Engineer: The target is a NUDIX domain-containing protein from an uncultured Tenacibaculum species, possibly just one domain of it: MKIVKEYSSGGVIFRKVDNKNKEVLLIRVRKNGFELPKGHIEQGESESQAAIRECKEEVGIINDLVLGDKVGEIAYSFISENKTIQKKVSYYSITFSGVFNYIKPKNTREIIWISERELETIELVNEELRSIIAKCLL

The site is a largely helical, glutamate-rich surface near its C-terminus. The starting binder is an antibody Fv, numbered sequentially along each chain: VH: EVKLVESGGGLVKPGGSLKLSCAASGFTKSFIGMSWIRQTPEKRLEWVATIRSLSGRTYYPDSVKGRFTISKDNARNTLYLQMSSLRSGDTALYYCTRKFGSRKVDRVWGQGTTVTVSS VL: DVLMTQTPLSLPVSLGDQASISCRSSQSLVFFLGINLLEWYLQKPGQSPKLLIYKASNRQSGVPDRFSGSGSGTDFTLKISRVEAEDLGVYYCFQLSHYPYTFGSGTKLEIK

Predicted complex (target, then binder):
């Protein structure tokens, strides 16, 4: 069976809501839960460039984004057709200046900002995202 | 399986102090927070304190605020409850709990440690 | 503080009966995205409490299908479709929507 490696990048977009509290932006594309914006790294593109681009595309962000540190990675495998796909998604922290502004894409069902307490109850498409999101809420 | 074992309970006079410990063993990653919950001799369950795993923020009901302090030692995988200015109303079986957020394991309880406040 | 009122306080049953336990809160337990942060526990004699239901209606893994939770806002119900001997003990509801977190007073499920 053929092994194909896929590399994606995404962003943990966060904001301060007061001196003690932060929020992280999540999206929902399908009924099964929330996730971070992400997508494939394109030819000639770095991980961090892909993170910025995918956040703009998946959320419809108008603001200029500010790249932060790499937060973490998620790796997994699945079978598609007669191939084994080995996928790695790298996540970067991302901020912005000014008032957050966006035009929601048609493919994105919902966009929300969540707090630490809301993270405890929210359904995620992959539970490994919980620790990645949490790092930007502190 | 995660197992929680409380210790440090005992008999103490009113106004006294006591420090409870809760040692965790087994798989301990990916938990949301830790709490102390007590059961009175009348079998009422009362929430006593919470420390959130990520922020380290602590929360208490008014009945114990200022007298009890919840803390953790991540290196020892241990939760603590420092109790001071103890009253007869603090007599209870004290449980520690961990909340995981997993559908298979959402909250785990220890077996409890007894605190008796009596003159 | 949110007052949690359980009824009945004692529920005598025969094995095989249906049982229904009510929990009412003094404030709405609706939280983020319409989720009700209410849990149901069973405590058997000499044991610590065991989680049965979380988020008002979700069964914890390993809990038999005969247990079901329902309700929203301030009124919640735990039902046991056919009581078995292992179901006997004290049931508690517990709200996590508001600090301080609070329990109901308990309902003892016991044989007639």
């Amino acid at each position: 069976m053929k092994i194909v490696k896929e590399y994606s990048s995404g962003g943990v977009i966060f904001r301060k809501v007061d001196n003690k509290n932060k929020e992280v932006l999540l999206i929902r594309v399908r009924k099964n839960g929330f996730e971070l914006p992400k997508g494939h790294i394109e030819q000639g593109e770095s991980e961090s460039q892909a993170a910025i681009r995918e956040c703009k595309e998946e959320v419809g962000i108008i603001n200029d984004l500010v790249l932060g540190d790499k937060v973490g990675e998620i790796a997994y495998s699945f079978i598609s057709e007669n191939k084994t796909i080995q996928k790695k998604v790298s996540y970067y922290s991302i901020t912005f200046s000014g008032v957050f502004n966006y035009i929601k894409p048609k493919n994105t069902r919902e966009i929300i900002w969540i707090s630490e307490r809301e993270l405890e109850t929210i359904e995620l498409v992959n539970e490994e995202l919980r620790s990645i999101i949490a790092k930007c809420l502190l | 399986e995660v197992k929680l074992v409380e210790s440090g309970g005992g008999l103490v006079k009113p106004g006294g102090s006591l420090k409870l410990s809760c040692a965790a063993s087994g798989f301990t990653k990916s938990f949301i927070g830790m709490s102390w919950i007590r059961q009175t001799p009348e079998k009422r369950l009362e929430w006593v304190a919470t420390i959130r795993s990520l922020s380290g923020r602590t929360y208490y009901p008014d009945s114990v605020k200022g007298r009890f302090t919840i803390s953790k030692d991540n290196a020892r995988n241990t939760l603590y409850l420092q109790m001071s200015s103890l009253r007869s109303g603090d007599t209870a079986l004290y449980y520690c709990t961990r909340k995981f957020g997993s559908r298979k394991v959402d909250r785990v309880w220890g077996q409890g440690t007894t605190v008796t406040v009596s003159s | 503080d949110v007052l949690m009122t359980q009824t009945p306080l004692s529920l005598p049953v025969s094995l095989g009966d249906q049982a229904s336990i009510s929990c009412r809160s003094s404030q709405s337990l609706v939280f983020f995205l319409g989720i009700n942060l209410l849990e149901w526990y069973l405590q058997k004699p000499g044991q610590s409490p065991k989680l049965l239901i979380y988020k008002a209606s979700n069964r914890q893994s390993g809990v038999p299908d005969r247990f079901s939770g329902s309700g929203s806002g301030t009124d919640f119900t735990l039902k046991i479709s056919r009581v078995e001997a292992e179901d006997l003990g004290v049931y508690y509801c517990f709200q996590l929507s508001h600090y301080p977190y609070t329990f109901g007073s308990g309902t003892k499920l016991e044989i007639k």

Analyst: All structures and binding effects here are computed predictions, not laboratory measurements. Each design is compared with the best so far, the reference.

Engineer: What happens to binding with threonine in place of heavy-chain Ser55, tyrosine in place of light-chain Phe32 and valine in place of light-chain Leu96?

Analyst: Predicted binding gets weaker. In the reference, Ser55 hydrogen-bonds to target Glu116, Phe32 rests against target Ile112, Ile114 and Glu118, and Leu96's backbone hydrogen-bonds to target Arg117. The new design has no reliable placement, so no single mutation can be blamed.

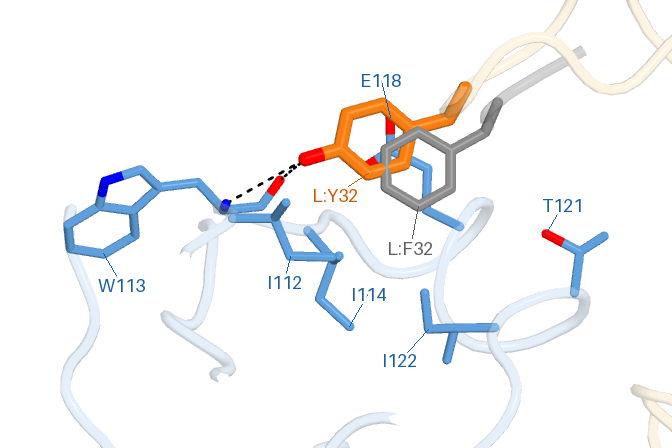
Tyrosine (orange) in place of light-chain Phe32 (gray), with target residues in blue, including Ile112, Ile114 and Glu118. Here and below, any dashes link polar atoms that lie close in one sampled model; only those that persist from model to model count as bonds in the text.

Engineer: With only lysine in place of light-chain Phe32, would you call the binder stronger or weaker?

Analyst: Weaker, by prediction, and its position on the target is uncertain. A charged amine is probably a poor substitute for a nonpolar ring beside the target's two isoleucines.

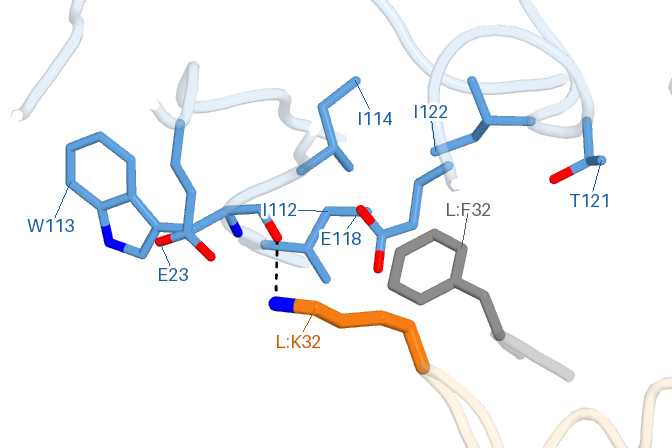
Lysine in place of light-chain Phe32, with target Ile112, Ile114 and Glu118.

Engineer: Does affinity improve with leucine in place of heavy-chain Ile32 and tyrosine in place of heavy-chain Ser55?

Analyst: No, predicted affinity drops. Ile32 lies against target Glu120, and Ser55 sits between target Glu116 and Leu138. Tyrosine may be too bulky there, but with paired mutations and no dependable pose, that is conjecture.

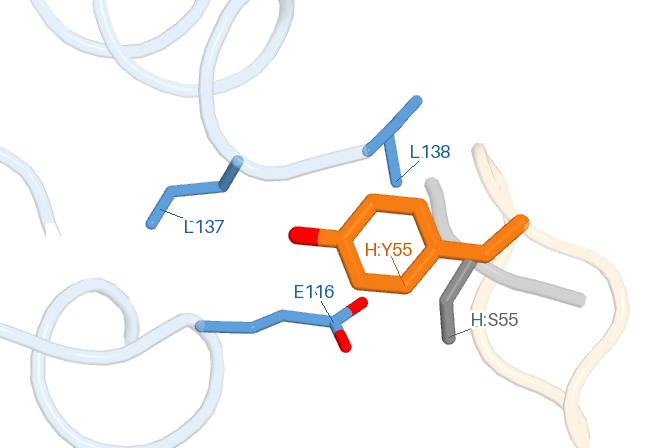
Tyrosine in place of heavy-chain Ser55, laid onto the reference pose, with target Glu116 and Leu138.

Engineer: Do threonine in place of heavy-chain Ser55 and glutamate in place of light-chain Ile35 tighten or loosen the complex?

Analyst: Neither; the modelled complex is about as tight, so the reference stays. Threonine retains a hydroxyl, the hydrogen bond to target Glu116 and the contact with Leu138. Light-chain position 35 only grazes target Thr121 with either residue.

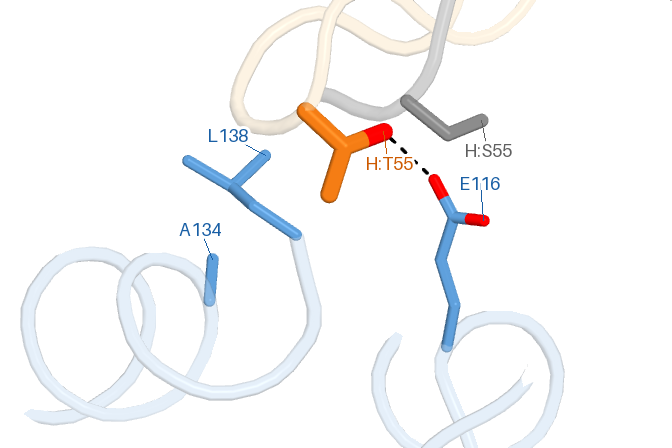
Threonine in place of heavy-chain Ser55, with target Glu116, Ala134 and Leu138.

Engineer: Do phenylalanine in place of heavy-chain Leu54 and leucine in place of light-chain Phe32 tend to improve or spoil binding?

Analyst: They tend to spoil predicted binding. Leu54 touches target Ala134 in the reference, but the new contacts cannot be read reliably. Losing the light-chain ring is a plausible cause, though it is not isolated here.

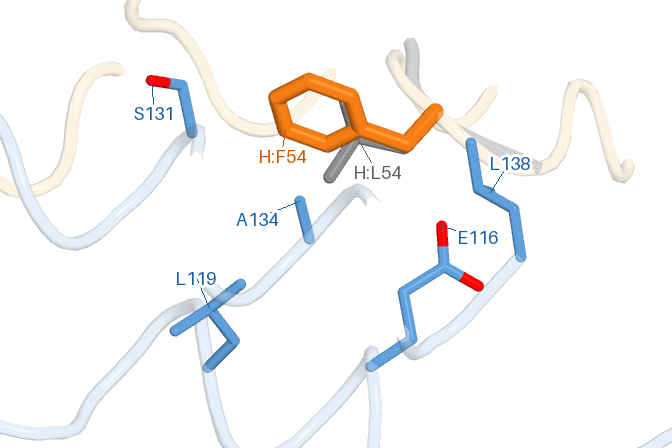
Phenylalanine in place of heavy-chain Leu54, with target Ser131, Ala134 and Leu138.

Engineer: What happens with tryptophan in place of heavy-chain Arg57 and arginine in place of light-chain Phe32?

Analyst: Binding is expected to weaken, and the pose is unresolved. Arg57 only skims target Lys20, Asn21 and Glu116 in the reference. Tyrosine, lysine, leucine and arginine at light-chain 32 all appear in poorer designs, suggesting a preference for phenylalanine, although only lysine appears alone.

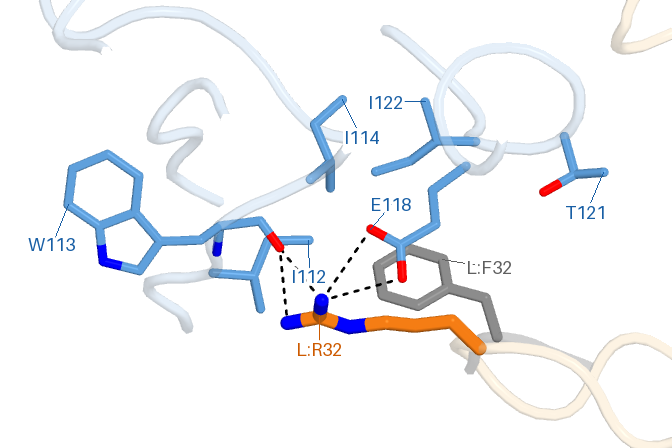
Arginine in place of light-chain Phe32, with target Ile112, Ile114 and Glu118.

Engineer: Is the binder stronger or weaker with isoleucine in place of heavy-chain Arg52?

Analyst: Weaker in the model, with no trustworthy pose. Despite the like charge of nearby target Arg117, this CDR-H2 arginine forms salt bridges with target Glu116 and Glu120. Isoleucine can form neither, which likely explains the loss.

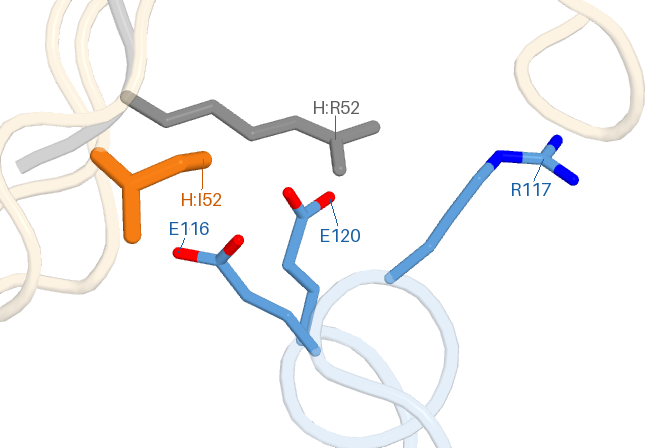
Isoleucine in place of heavy-chain Arg52, with target Glu116, Arg117 and Glu120.

Engineer: Does affinity improve with arginine in place of heavy-chain Asp106 and threonine in place of light-chain Ser97?

Analyst: Yes, predicted affinity improves, and this becomes the reference. The contacts don't explain it: heavy-chain 106 has no consistent partner before or after, light-chain 97 keeps its backbone hydrogen bond to target Arg117, and heavy-chain Arg52 loses its bridge to target Glu116. A more positive CDR-H3 may suit this acidic surface, but the two mutations cannot be separated.

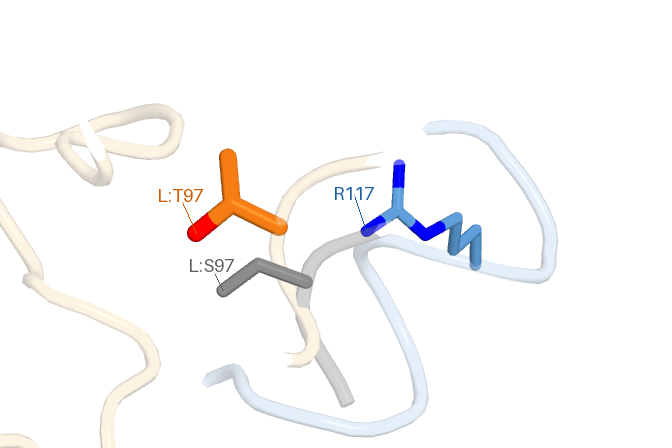
Threonine in place of light-chain Ser97, with target Arg117.

Engineer: Does glutamine in place of heavy-chain Gly33 tighten or loosen the complex?

Analyst: Neither, in the model, so glycine stays. It has no steady contact, and glutamine only brushes target Glu120, apparently too lightly to matter.

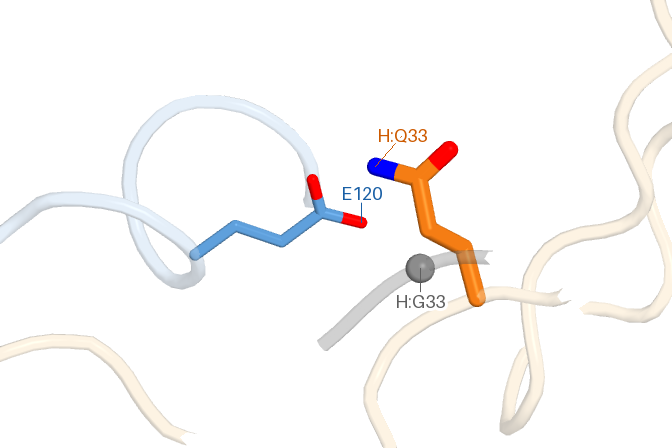
Glutamine in place of heavy-chain Gly33, with target Glu120.

Engineer: Does phenylalanine in place of both heavy-chain Ser30 and Leu54 improve or spoil binding?

Analyst: It improves predicted binding, and both mutations carry forward. Ser30 has no steady partner, whereas Phe30 lies against target Glu127 and Glu128. Phe54 extends leucine's contact with target Ala134 to Arg130, Ser131 and Leu138. The rings probably help by covering more helical surface, even as light-chain Phe32 loses target Ile112 and Ile114. This also hints that the earlier design with Phe54 suffers from its light-chain mutation.

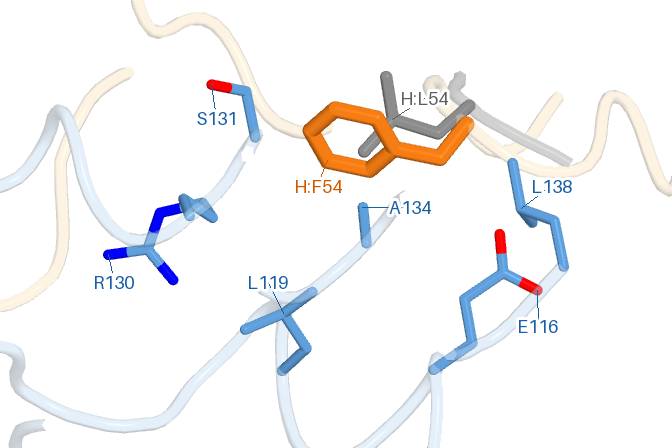
Phenylalanine in place of heavy-chain Leu54, with target Arg130, Ser131, Ala134 and Leu138.

Engineer: What happens with valine in place of heavy-chain Ile32?

Analyst: Computed binding improves, giving a new reference. The smaller side chain keeps target Glu120 but leaves Arg130. Heavy-chain Arg106 gains a salt bridge with target Glu123, while heavy-chain Arg103 loses a hydrogen bond to the backbone of target Leu124. The benefit may therefore be indirect, through how CDR-H3 settles.

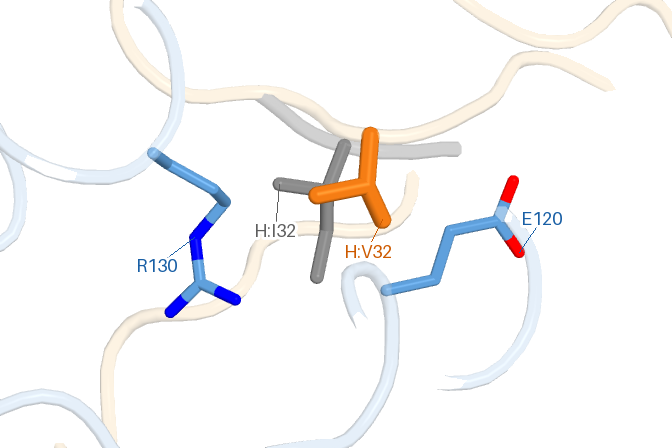
Valine in place of heavy-chain Ile32, with target Glu120 and Arg130.

Engineer: Is the binder stronger or weaker with glutamine in place of heavy-chain Gly33, lysine in place of heavy-chain Arg57 and alanine in place of light-chain Thr97?

Analyst: Stronger, by prediction, and all three join the reference. Gln33 now hydrogen-bonds to target Glu120, where glycine offers no side chain. Lys57 gives up arginine's hydrogen bonds to target Asn21 and the Lys20 backbone, and just reaches Glu116. Ala97 keeps the bond to target Arg117, which uses only its backbone. Glutamine alone is neutral in the earlier design, so any benefit from it seems to depend on its surroundings.

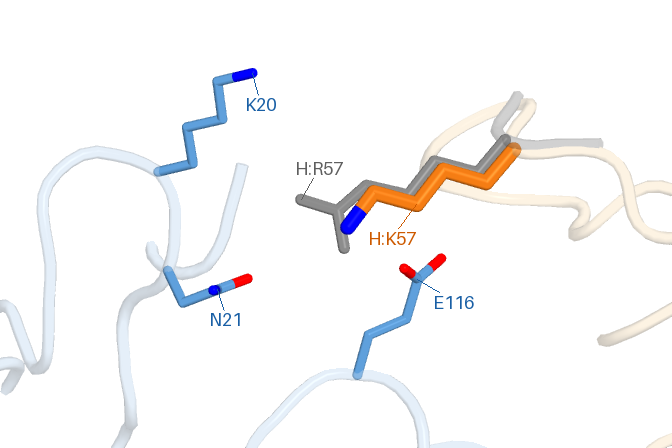
Lysine in place of heavy-chain Arg57, with target Lys20, Asn21 and Glu116.

Engineer: Does tyrosine in place of heavy-chain Phe30 improve affinity?

Analyst: No, predicted affinity is steady, and phenylalanine stays. Both rings lie against target Glu127 and Glu128, so the hydroxyl seems to add little.

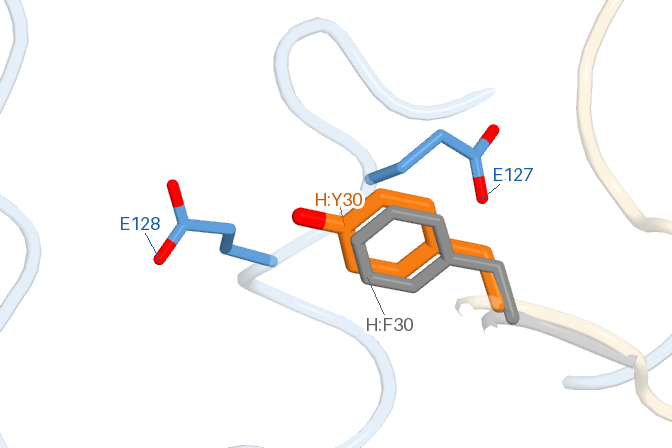
Tyrosine in place of heavy-chain Phe30, with target Glu127 and Glu128.

Engineer: Does tyrosine in place of heavy-chain Arg52 tighten or loosen the complex?

Analyst: It loosens the modelled complex greatly. In this reference, Arg52 bridges both target Glu116 and Glu120; tyrosine merely leans on Glu120. Heavy-chain Ser55 also loses its backbone hydrogen bond to Glu116, and a new salt bridge from heavy-chain Lys57 to Glu116 does not compensate. As with isoleucine, the missing positive charge at this spot is the likely cause.

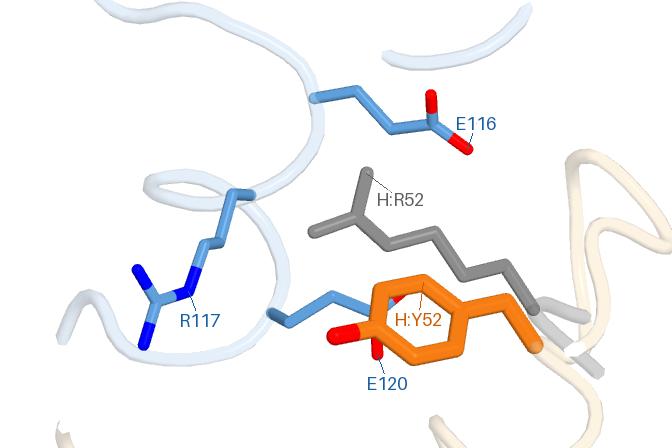
Tyrosine in place of heavy-chain Arg52, with target Glu116, Arg117 and Glu120.

Engineer: Do histidine in place of heavy-chain Phe54 and glycine in place of heavy-chain Ser55 improve or spoil binding?

Analyst: They spoil predicted binding badly. The smaller, more polar histidine keeps target Ser131 and Ala134 but loses Arg130. Glycine forfeits serine's side-chain and backbone hydrogen bonds to target Glu116 and scarcely meets Leu138. Either mutation could contribute.

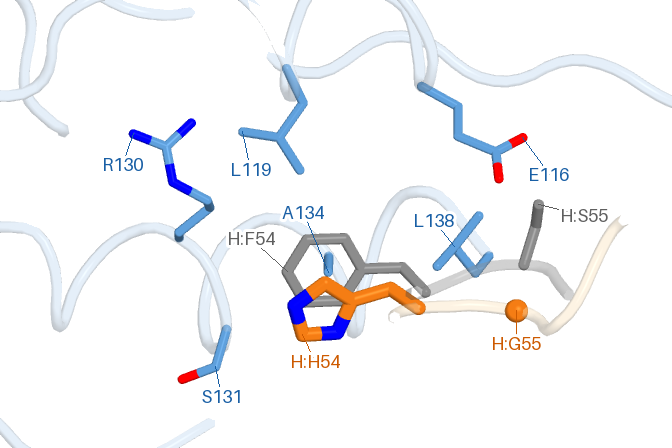
Histidine and glycine in place of heavy-chain Phe54 and Ser55, with target Glu116, Arg130, Ser131, Ala134 and Leu138.

Engineer: What happens with only glycine in place of heavy-chain Ser55?

Analyst: Predicted binding gets much weaker, with the same bonds to target Glu116 gone. Glycine suffices for a large loss, leaving histidine's effect unknown. Since threonine appears tolerated, a small hydroxyl-bearing side chain probably anchors this loop.

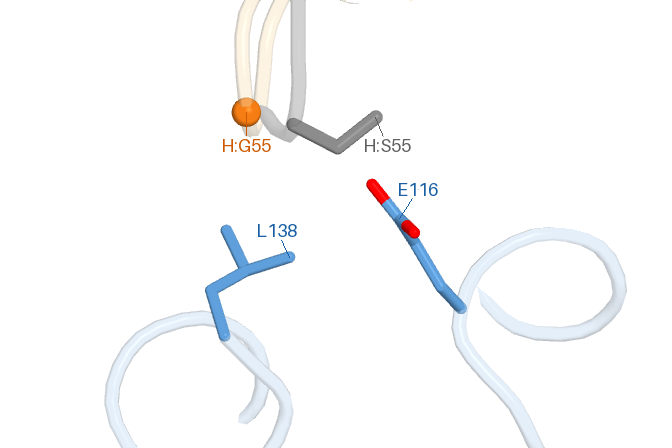
Glycine in place of heavy-chain Ser55, with target Glu116 and Leu138.

Engineer: Which design is best overall?

Analyst: The one carrying heavy-chain Phe30, Val32, Gln33, Phe54, Lys57 and Arg106 with light-chain Ala97. It is predicted to bind far better than the start, with a confidently modelled interface: VH: EVKLVESGGGLVKPGGSLKLSCAASGFTKFFVQMSWIRQTPEKRLEWVATIRSFSGKTYYPDSVKGRFTISKDNARNTLYLQMSSLRSGDTALYYCTRKFGSRKVRRVWGQGTTVTVSS VL: DVLMTQTPLSLPVSLGDQASISCRSSQSLVFFLGINLLEWYLQKPGQSPKLLIYKASNRQSGVPDRFSGSGSGTDFTLKISRVEAEDLGVYYCFQLAHYPYTFGSGTKLEIK

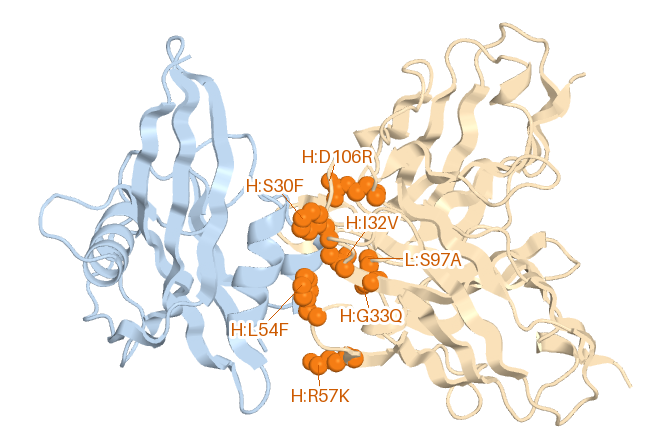
The final complex, with the target pale blue, the binder pale orange and side chains that differ from the start as orange spheres.

Engineer: What does this target want from a binder?

Analyst: The predictions favor positive charges and hydrogen-bond donors facing its glutamates. Heavy-chain Arg52 pairs with target Glu116 and Glu120, supported by Ser55 and Gln33, while heavy-chain Arg103, Arg106 and light-chain Lys55 meet target Glu123.

They also favor aromatic rings at heavy-chain 30 and 54 over the helix from target Glu127 to Ala134, a compact valine at heavy-chain 32, and phenylalanine at light-chain 32, which ends up against target Glu118, Thr121 and Ile122. Light-chain 97 binds through its backbone and accepts several small side chains.

They argue against uncharged replacements for heavy-chain Arg52, glycine or possibly bulk at heavy-chain 55, and replacing light-chain Phe32, most clearly with lysine.